A nanobody on the helical face of a Streptomyces hemerythrin-like protein

The surface covered by this binder was built from helices, with aliphatic and aromatic side chains lying among charged and polar ones. It belonged to a hemerythrin-like domain-containing protein from an unclassified Streptomyces, and the binder was a nanobody (VHH) of 124 residues. All structures and outcomes described here are computed predictions, plausible but unverified by experiment.

Target sequence: MGVRVTGCESHSDREVHPMTPTQDVVEMILEDHRTMEDLLRLMRSTEADRQGALHDFAHLMIAHGEAGRASVHPVLVSFEDAGTVEHVEAAHREAVKVLFALLHVERIGSAEWDWRLQQLASATARHTDAEERTLVNRVRESLSRRCREELGAGFARTEAELLTARCGSVANVHRMVHDAAPV

Starting nanobody: DVQLVESGGGLVQPGGSLRLSCAYSGSTDDILSIDWYRQAPGKERELVAGISVLSPDYADSTNYADSVKGRFTISRDSAKNTVYLQMNSLKPEDTAVYYCNAFTVNSRGVLNYWGQGTQVTVSS

A model of the two together, with the target as the first chain:
């Protein structure tokens, strides 16, 4: 049974594709993970712009997780991989809470800031490990290269929209924590 | 709201040991970590140790101030909603009031809840 996402199911419904090549969504996900790791390393460095690194990390982490949830996870649910999706999404929600906590620490480089950063690095690693060990493997195994490139286009578009909307701002991260809170 | 009750403080000689307990209750799903702070007379409150309580399915992540590494151990019994601070090889400079803190995140924002504190005195 084919995937119900338009790009993966529309063998007879062809559209004019953009002139620029689209990247495999797997490659985009892994590249984002490496960038997040680099930014976390900068946040630990006394010689780096730690505030700028935190700003960039917040925006990328939020945009990455939300783009995956919008563009990739529905495809895996249609392949009966709902358990994988649930695990990845739970890990993302946890990382968002920890990010929000770090954004509220007033003194960068304080013992408290370093402790909250350690918690964020841990939560981020759990999220990226969940994606790499489960979601990425299933996408690679279950979807053709062409389908992954179509998902990549959607992923990139959603990430760009979220970054433009300042998705990693304290206000938006607060809203995300509020909307996700259990009753 | 989170409620915290510390216990286990007291008077001990240098080289001795104490175990502090922090029982937490209330809105415990909002807790990201339980942290121990201490405040000696005339000094600012300082972070001593912390333990993540984000999810029962993950191994707890811990943190220690450099001055207590190797001597203090923080641990959690999630079934009892209790965090312990095992304090070994105590020194006079460990004398302080020790406070338990619940670091929380919920729809209202980032909130810290504090216990009343327990006195630890290390003297001959």
């Amino acid at each position: 049974m084919g995937v119900r996402v338009t790009g993966c199911e529309s063998h007879s419904d062809r559209e004019v594709h953009p002139m620029t090549p689209t990247q495999d969504v797997v490659e985009m996900i892994l590249e984002d993970h490496r960038t997040m790791e680099d930014l976390l390393r900068l946040m630990r460095s006394t010689e780096a712009d730690r505030q700028g690194a935190l700003h960039d990390f917040a925006h990328l982490m939020i945009a990455h997780g939300e783009a995956g949830r919008a563009s990739v996870h529905p495809v895996l649910v249609s392949f009966e991989d709902a358990g994988t999706v649930e695990h990845v999404e739970a890990a993302h929600r946890e990382a968002v809470k920890v990010l929000f906590a770090l954004l509220h620490v007033e003194r960068i480089g304080s013992a408290e800031w370093d402790w909250r950063l350690q918690q964020l690095a841990s939560a981020t690693a759990r999220h990226t490990d969940a994606e790499e060990r489960t979601l990425v493997n299933r996408v690679r195994e279950s979807l053709s290269r062409r389908c992954r490139e179509e998902l990549g286009a959607g992923f990139a578009r959603t990430e760009a929209e979220l970054l433009t909307a300042r998705c990693g701002s304290v206000a938006n991260v607060h809203r995300m924590v509020h909307d996700a809170a259990p009753v | 709201d989170v409620q915290l009750v510390e216990s286990g403080g007291g008077l001990v000689q240098p080289g001795g040991s104490l175990r502090l307990s922090c029982a937490y209750s209330g809105s415990t799903d909002d807790i990201l970590s339980i942290d121990w702070y201490r405040q000696a007379p005339g000094k600012e409150r300082e972070l001593v140790a912390g333990i993540s309580v984000l999810s029962p399915d993950y191994a707890d992540s811990t943190n220690y101030a450099d001055s207590v590494k190797g001597r203090f151990t923080i641990s959690r019994d999630s079934a009892k909603n209790t965090v312990y601070l095992q304090m070994n090889s105590l020194k006079p400079e460990d004398t302080a009031v020790y406070y338990c803190n619940a670091f929380t995140v919920n729809s209202r924002g980032v909130l810290n809840y504090w216990g009343q504190g327990t006195q630890v005195t290390v003297s001959s």

Numbering runs sequentially along each chain and follows no antibody scheme. In the starting model, the binder's CDR1 residue D35 formed a salt bridge with target R116 and a hydrogen bond to target W115, while binder S33 hydrogen-bonded to the same arginine. Framework residues L47 and N63 lay against that tryptophan. CDR2 reached target E94, V98 and R126, and CDR3 covered target F100, A101, H104 and H178. Each design was made from, and compared with, the current lead, which at first was the starting nanobody.

1. The change was V110E, and the binder's predicted hold on the target became looser. In CDR3, V110 had rested against target F100 and H104, whereas the glutamate found no lasting partner. The binder shifted, bringing its L111 onto target F100 and taking its S107 off target H178. A charged carboxylate was probably a poor match for a patch made of aromatic rings. The starting nanobody remained the current lead.

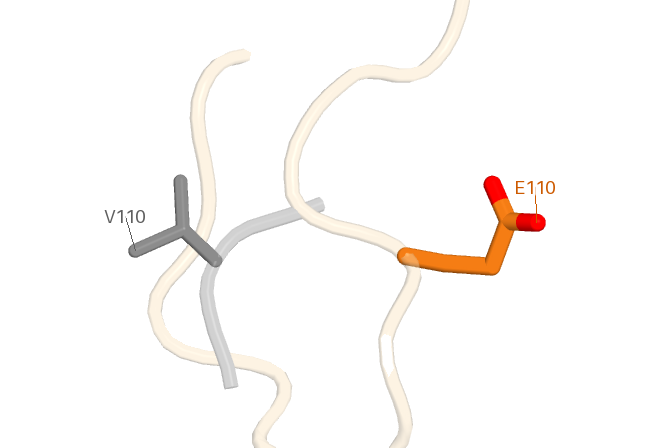
V110E with the old binder overlaid on the new pose, the old side chain gray and the new one orange; target residues, blue in close-ups, are too distant to appear here. The close-ups each come from a single predicted structure, whose polar contacts are dashed; a bond that most other predictions lack is treated as absent in the text.

2. The S52F+F103L+L111P variant was predicted to bind the target better. In CDR2, S52 had only grazed target W115 and Q119, but the phenylalanine settled against target K97, V98 and A101. In CDR3, L103 kept just a trace of F103's packing on target A101 and R116, and position 111 had no stable contact as leucine or proline. The pose moved: binder L32 reached target F100, binder Y58 reached target A91, and binder N63 bonded to the backbone of target W115, while the framework lost hydrogen bonds to target Q118 and packing on target A111. New nonpolar burial at position 52 was a plausible source of the gain, but this design could not apportion credit. All three changes were carried forward.

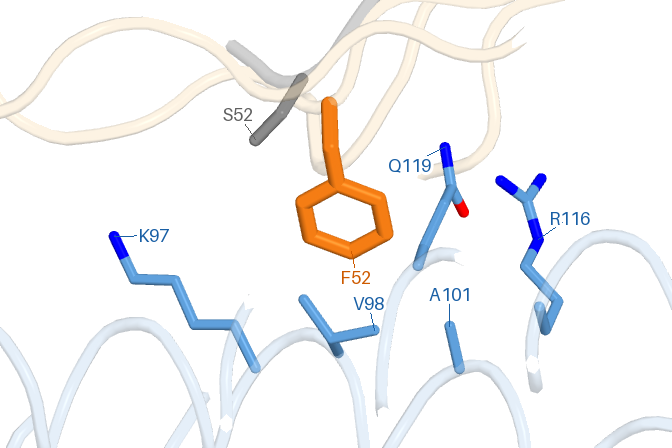
S52F with target K97, V98, A101, R116 and Q119, the old binder overlaid on the new pose.

3. The takeaway for V53N was that modelled binding improved. This CDR2 valine had merely brushed target E94, and the asparagine packed against it. A polar amide probably made a better neighbour for the acid than a branched hydrocarbon did. Binder S33 also gained a hydrogen bond to target Q119, binder Y58 reached target H87, and binder L32 moved from target F100 to K97, although binder F52 left target K97 and A101. This design became the current lead.

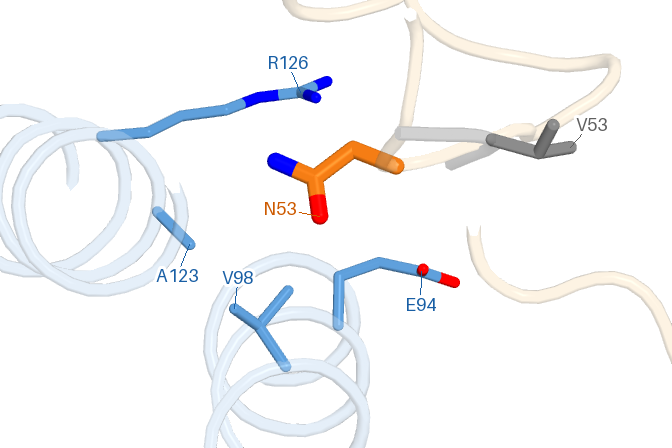
V53N with target E94, V98, A123 and R126, the old binder overlaid on the new pose.

4. Introduced into the binder, D35Q gave a predicted affinity that was severely compromised. The CDR1 aspartate had hydrogen-bonded to target W115 and Q119 and formed a salt bridge with target R116. With glutamine, the binder could not be placed reliably, so no new contacts could be read. Glutamine is neutral and longer, which suggested that this site depended on the aspartate's charge, its short reach, or both. D35 stayed.

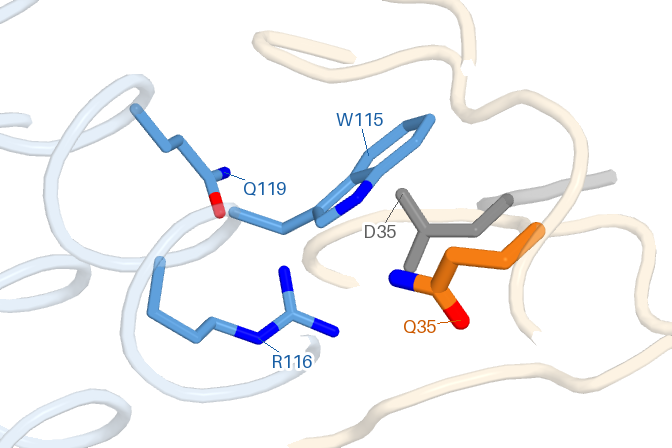
D35Q with target W115, R116 and Q119.

5. Checked in silico, N106L looked like a wash. In CDR3, N106 had made a backbone hydrogen bond to target H174. The leucine made one to target H178 instead, and the neighbouring binder residue S107 took up a backbone bond to target H174. Because these were main-chain contacts, the side chain probably mattered little. The change was not kept.

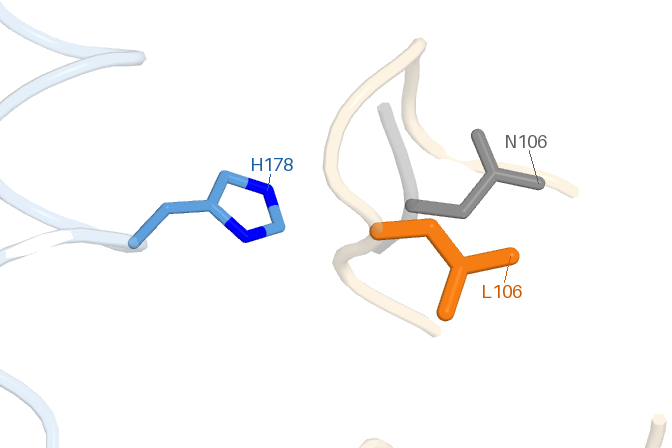
N106L with target H178.

6. With the change F52Q, the computed hold on the target loosened. In the current lead, the CDR2 phenylalanine lay against target V98, Q119 and S122. Glutamine retained only the contact with target Q119, adding a hydrogen bond to its backbone, and binder N63 lost its bond to target Q118. The new polar contact apparently could not replace the broad packing of the ring, and F52 was retained.

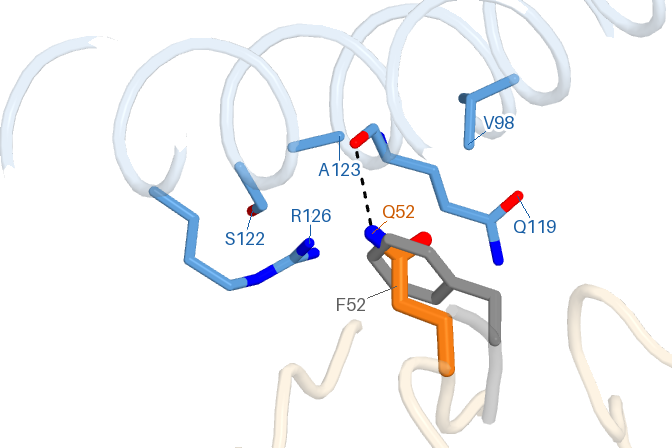
F52Q with target V98, Q119, S122, A123 and R126.

7. The A59F variant was expected to bind the target about as well as the current lead. This CDR2 position made a backbone hydrogen bond to target R126 with either residue, and the ring added no packing of its own. Elsewhere, binder S107 engaged target H174 and H178, while binder N63 let go of target Q118. The larger side chain seemed to have nothing useful to cover, and the alanine stayed.

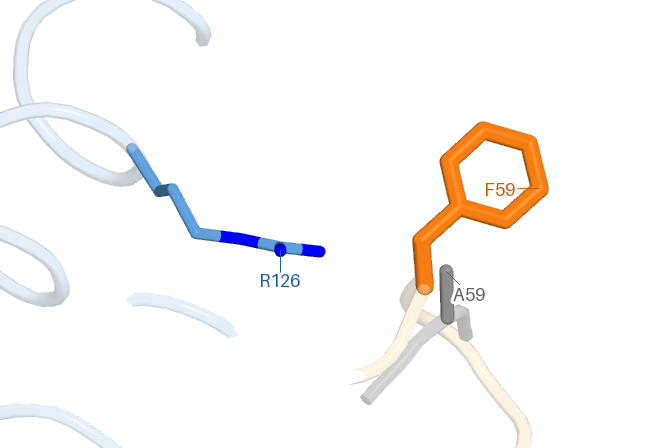
A59F with target R126.

8. For L32Y+S33N+F52M, the takeaway was that predicted binding deteriorated sharply. In CDR1, Y32 lay on target K97 as the leucine had, while N33 kept the serine's hydrogen bond to target Q119 but lost the one to target R116. In CDR2, M52 held target V98 and Q119 but missed S122. Binder Y58 also left target H87, and binder L103 left target R116. Poorer engagement of the arginine and removal of the ring at position 52 may both have contributed, though neither was isolated. None of the changes was kept.

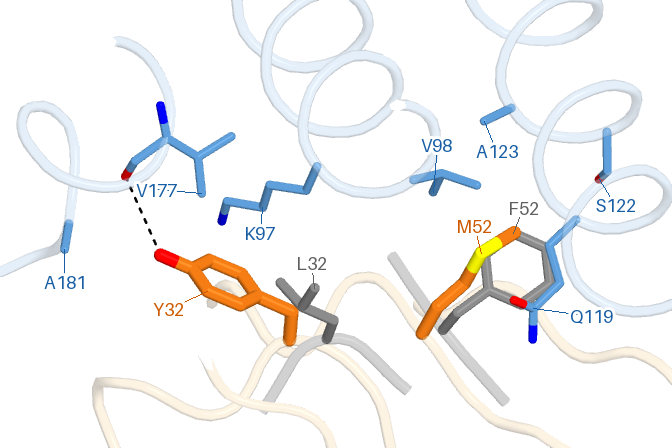
F52M and L32Y with target residues including K97, V98, Q119 and S122.

9. Placed in the binder, V110Y gave a computed affinity that was conserved. The tyrosine covered target F100 and H104 just as the valine had. Binder L103 moved from target R116 to A101, and binder S33 lost its bond to target Q119. Taken with V110E, this suggested that the position needed a side chain able to pack on rings, with no reward for extra size. The current lead kept its valine.

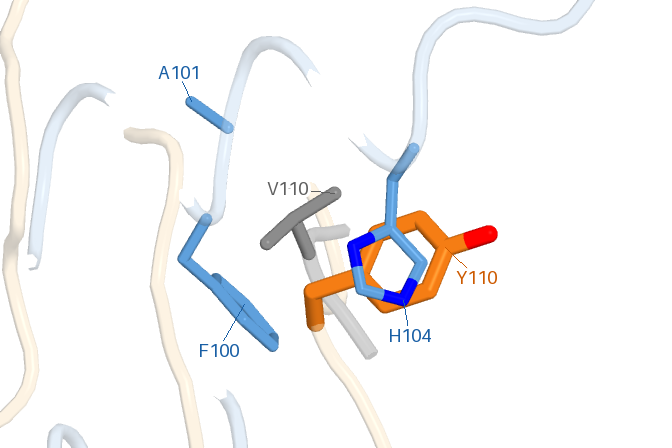
V110Y with target F100, A101 and H104.

10. In the model, L32I+L103G+S107Y looked like a downgrade. In CDR1, isoleucine preserved the contact with target K97. In CDR3, G103 scarcely reached target R116, on which the leucine had packed, while Y107 turned the serine's glancing touch on target H178 into packing. Binder S33 lost its bond to target Q119. Glycine may have left a gap or made the loop more flexible, but its effect could not be separated from the others. The design was set aside.

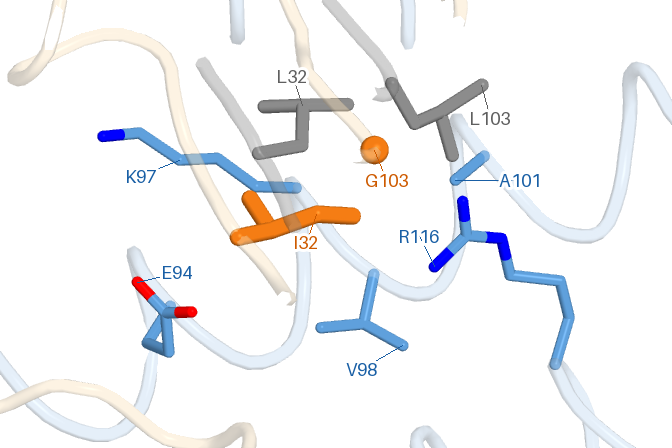
L32I and L103G with target E94, K97, V98, A101 and R116.

11. The changes were D35E+G50S+S107K, and the predicted hold became far looser. E35 kept the salt bridge to target R116 and the bond to target Q119, but lost the bond to target W115. In CDR2, G50 had only skimmed target W115 and Q119; serine packed on the former and bonded to the latter. K107 lay against target H178, which its predecessor had hardly reached. Meanwhile, binder S33 lost its bonds to target R116 and Q119. Added bulk at positions 35 and 50 may have disturbed this polar network, though no single change could be blamed. All were dropped.

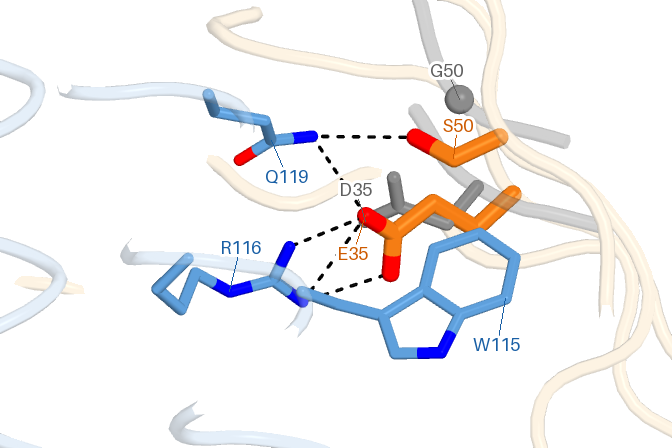
D35E and G50S with target W115, R116 and Q119.

12. The G50H variant was predicted to bind the target much worse. The glycine had sat just within reach of target W115 and Q119, and with histidine no trustworthy arrangement of the complex emerged. There was probably too little room for a ring, a reading consistent with the poor result of the design containing G50S. The glycine stayed.

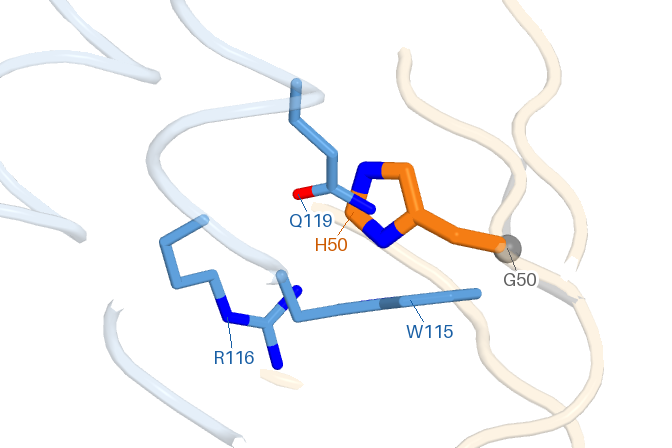
G50H overlaid on the earlier design's pose, with target W115, R116 and Q119.

13. The takeaway for S33R was a steep deterioration in modelled binding. The small CDR1 hydroxyl had bonded to target R116 and Q119, and the arginine variant had no dependable pose. A long, positive side chain would likely have crowded this site and repelled target R116. The current lead was unchanged.

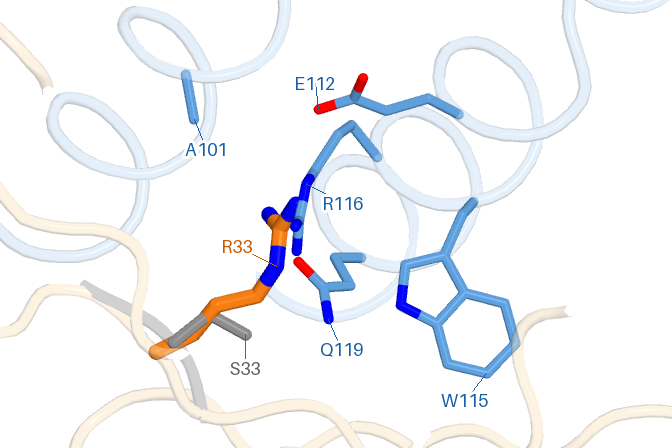
S33R overlaid on the earlier design's pose, with target A101, E112, W115, R116 and Q119.

14. Introduced together, N53R+S107G+V110E gave an expected affinity that was badly compromised. Binder N53 had packed on target E94, binder S107 had grazed target H174 and H178, and binder V110 had covered target F100 and H104. None of the replacements held a persistent contact, so the arginine formed no salt bridge with target E94 despite their opposite charges. The binder shifted, gaining packing on target E94, K97 and F100 through other residues, but its S33 and D35 lost their bonds to target Q119 and W115, respectively. V110E had been unfavorable alone and probably explained part of the loss. Nothing was carried forward.

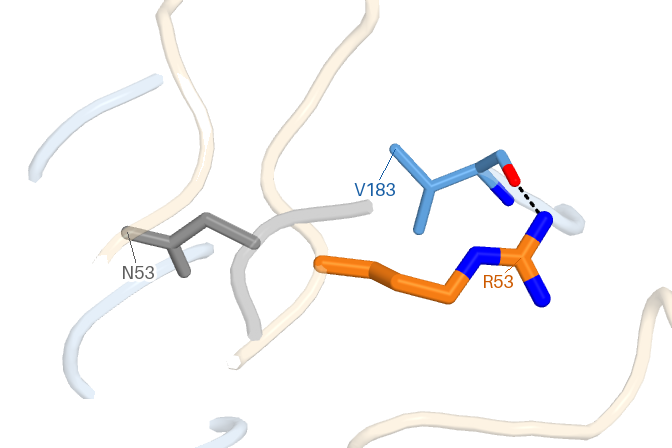
N53R with target V183, the old binder overlaid on the new pose.

15. Examined computationally, A59Y looked like neither an upgrade nor a downgrade. The backbone hydrogen bond to target R126 persisted, and no other contacts changed. As with phenylalanine, this CDR2 position appeared to accept a ring without making use of it. A59 remained in the current lead.

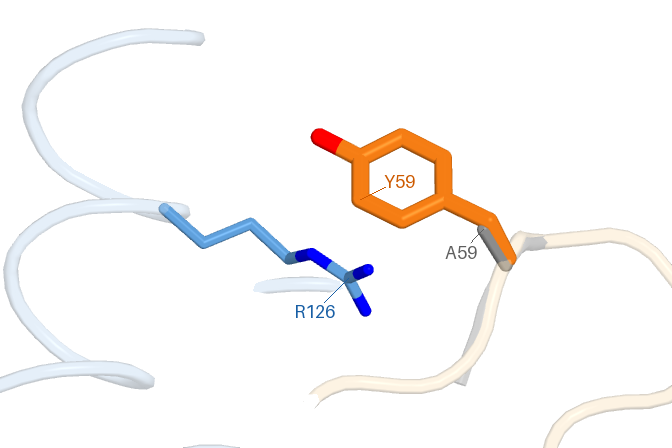
A59Y with target R126.

16. With the changes D29Y+S107N+G109Y, the modelled hold on the target was much looser. CDR1 position 29 had no stable contact before or after. In CDR3, N107 went beyond the serine's light touch, making a backbone bond to target H174 and packing on target H178. Binder G109 had brushed target F100 and H104, and the tyrosine brushed only the former. These contacts did not explain so large a loss. The loop may have needed glycine's flexibility, but that was not tested alone. The changes were discarded.

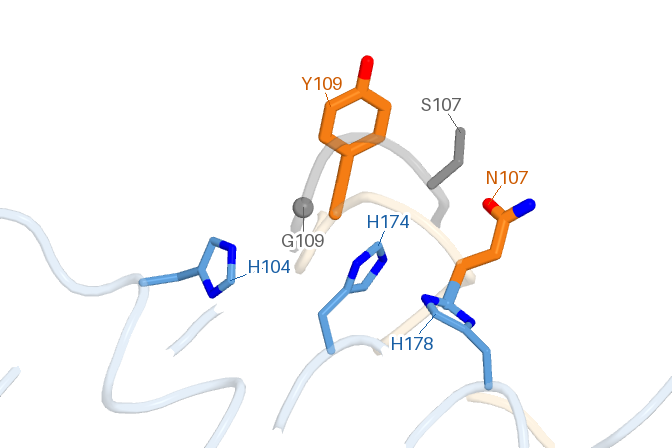
S107N and G109Y with target H104, H174 and H178.

17. The N106Y variant was predicted to bind the target about equally well. Its backbone hydrogen bond moved from target H174 to H178, and binder S107 picked up a backbone bond to target H174. Leucine had produced the same exchange, supporting the inference that this position worked through the main chain. The change was not adopted.

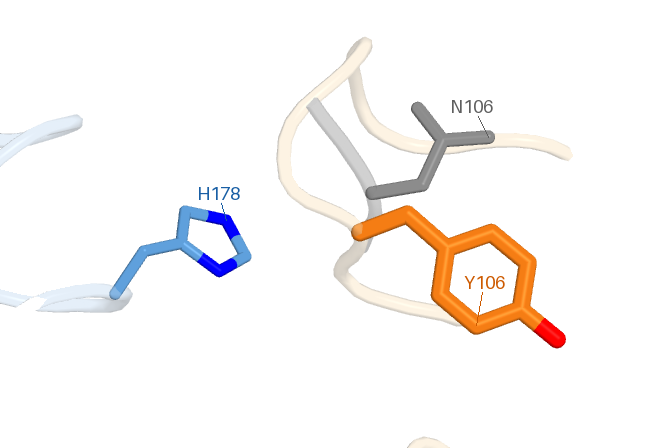
N106Y with target H178.

The best design overall was design 3, which carried S52F+V53N+F103L+L111P. It was predicted to bind far better than the starting nanobody, and its interface was modelled with confidence.

Final nanobody: DVQLVESGGGLVQPGGSLRLSCAYSGSTDDILSIDWYRQAPGKERELVAGIFNLSPDYADSTNYADSVKGRFTISRDSAKNTVYLQMNSLKPEDTAVYYCNALTVNSRGVPNYWGQGTQVTVSS

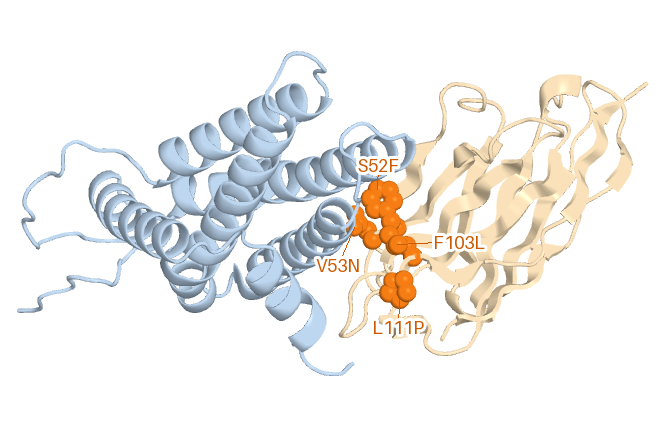
The whole final complex, with the target pale blue, the binder pale orange and the side chains that differ from the start as orange spheres.

Above all, the predictions favored a close polar fit around target W115, R116 and Q119. On the binder, that meant a short acid at position 35, a small hydroxyl at 33 and glycine at 50, with framework L47 and N63 lying against the tryptophan. Every design that enlarged position 33, 35 or 50, alone or with other changes, was predicted to bind far worse.

Around that centre, the predictions favored an aromatic ring at binder position 52 against target V98, Q119 and S122, a small amide at binder position 53 beside target E94, and valine or tyrosine at binder position 110 over target F100 and H104. Binder L32, Y58, L103 and V105 supplied further packing, though none was varied alone. Binder positions 59 and 106 made backbone contacts and accepted larger or more hydrophobic side chains without predicted benefit. The changes to avoid in the binder were glutamate at 110, glutamine at 52, and anything that added bulk or removed the negative charge facing target R116.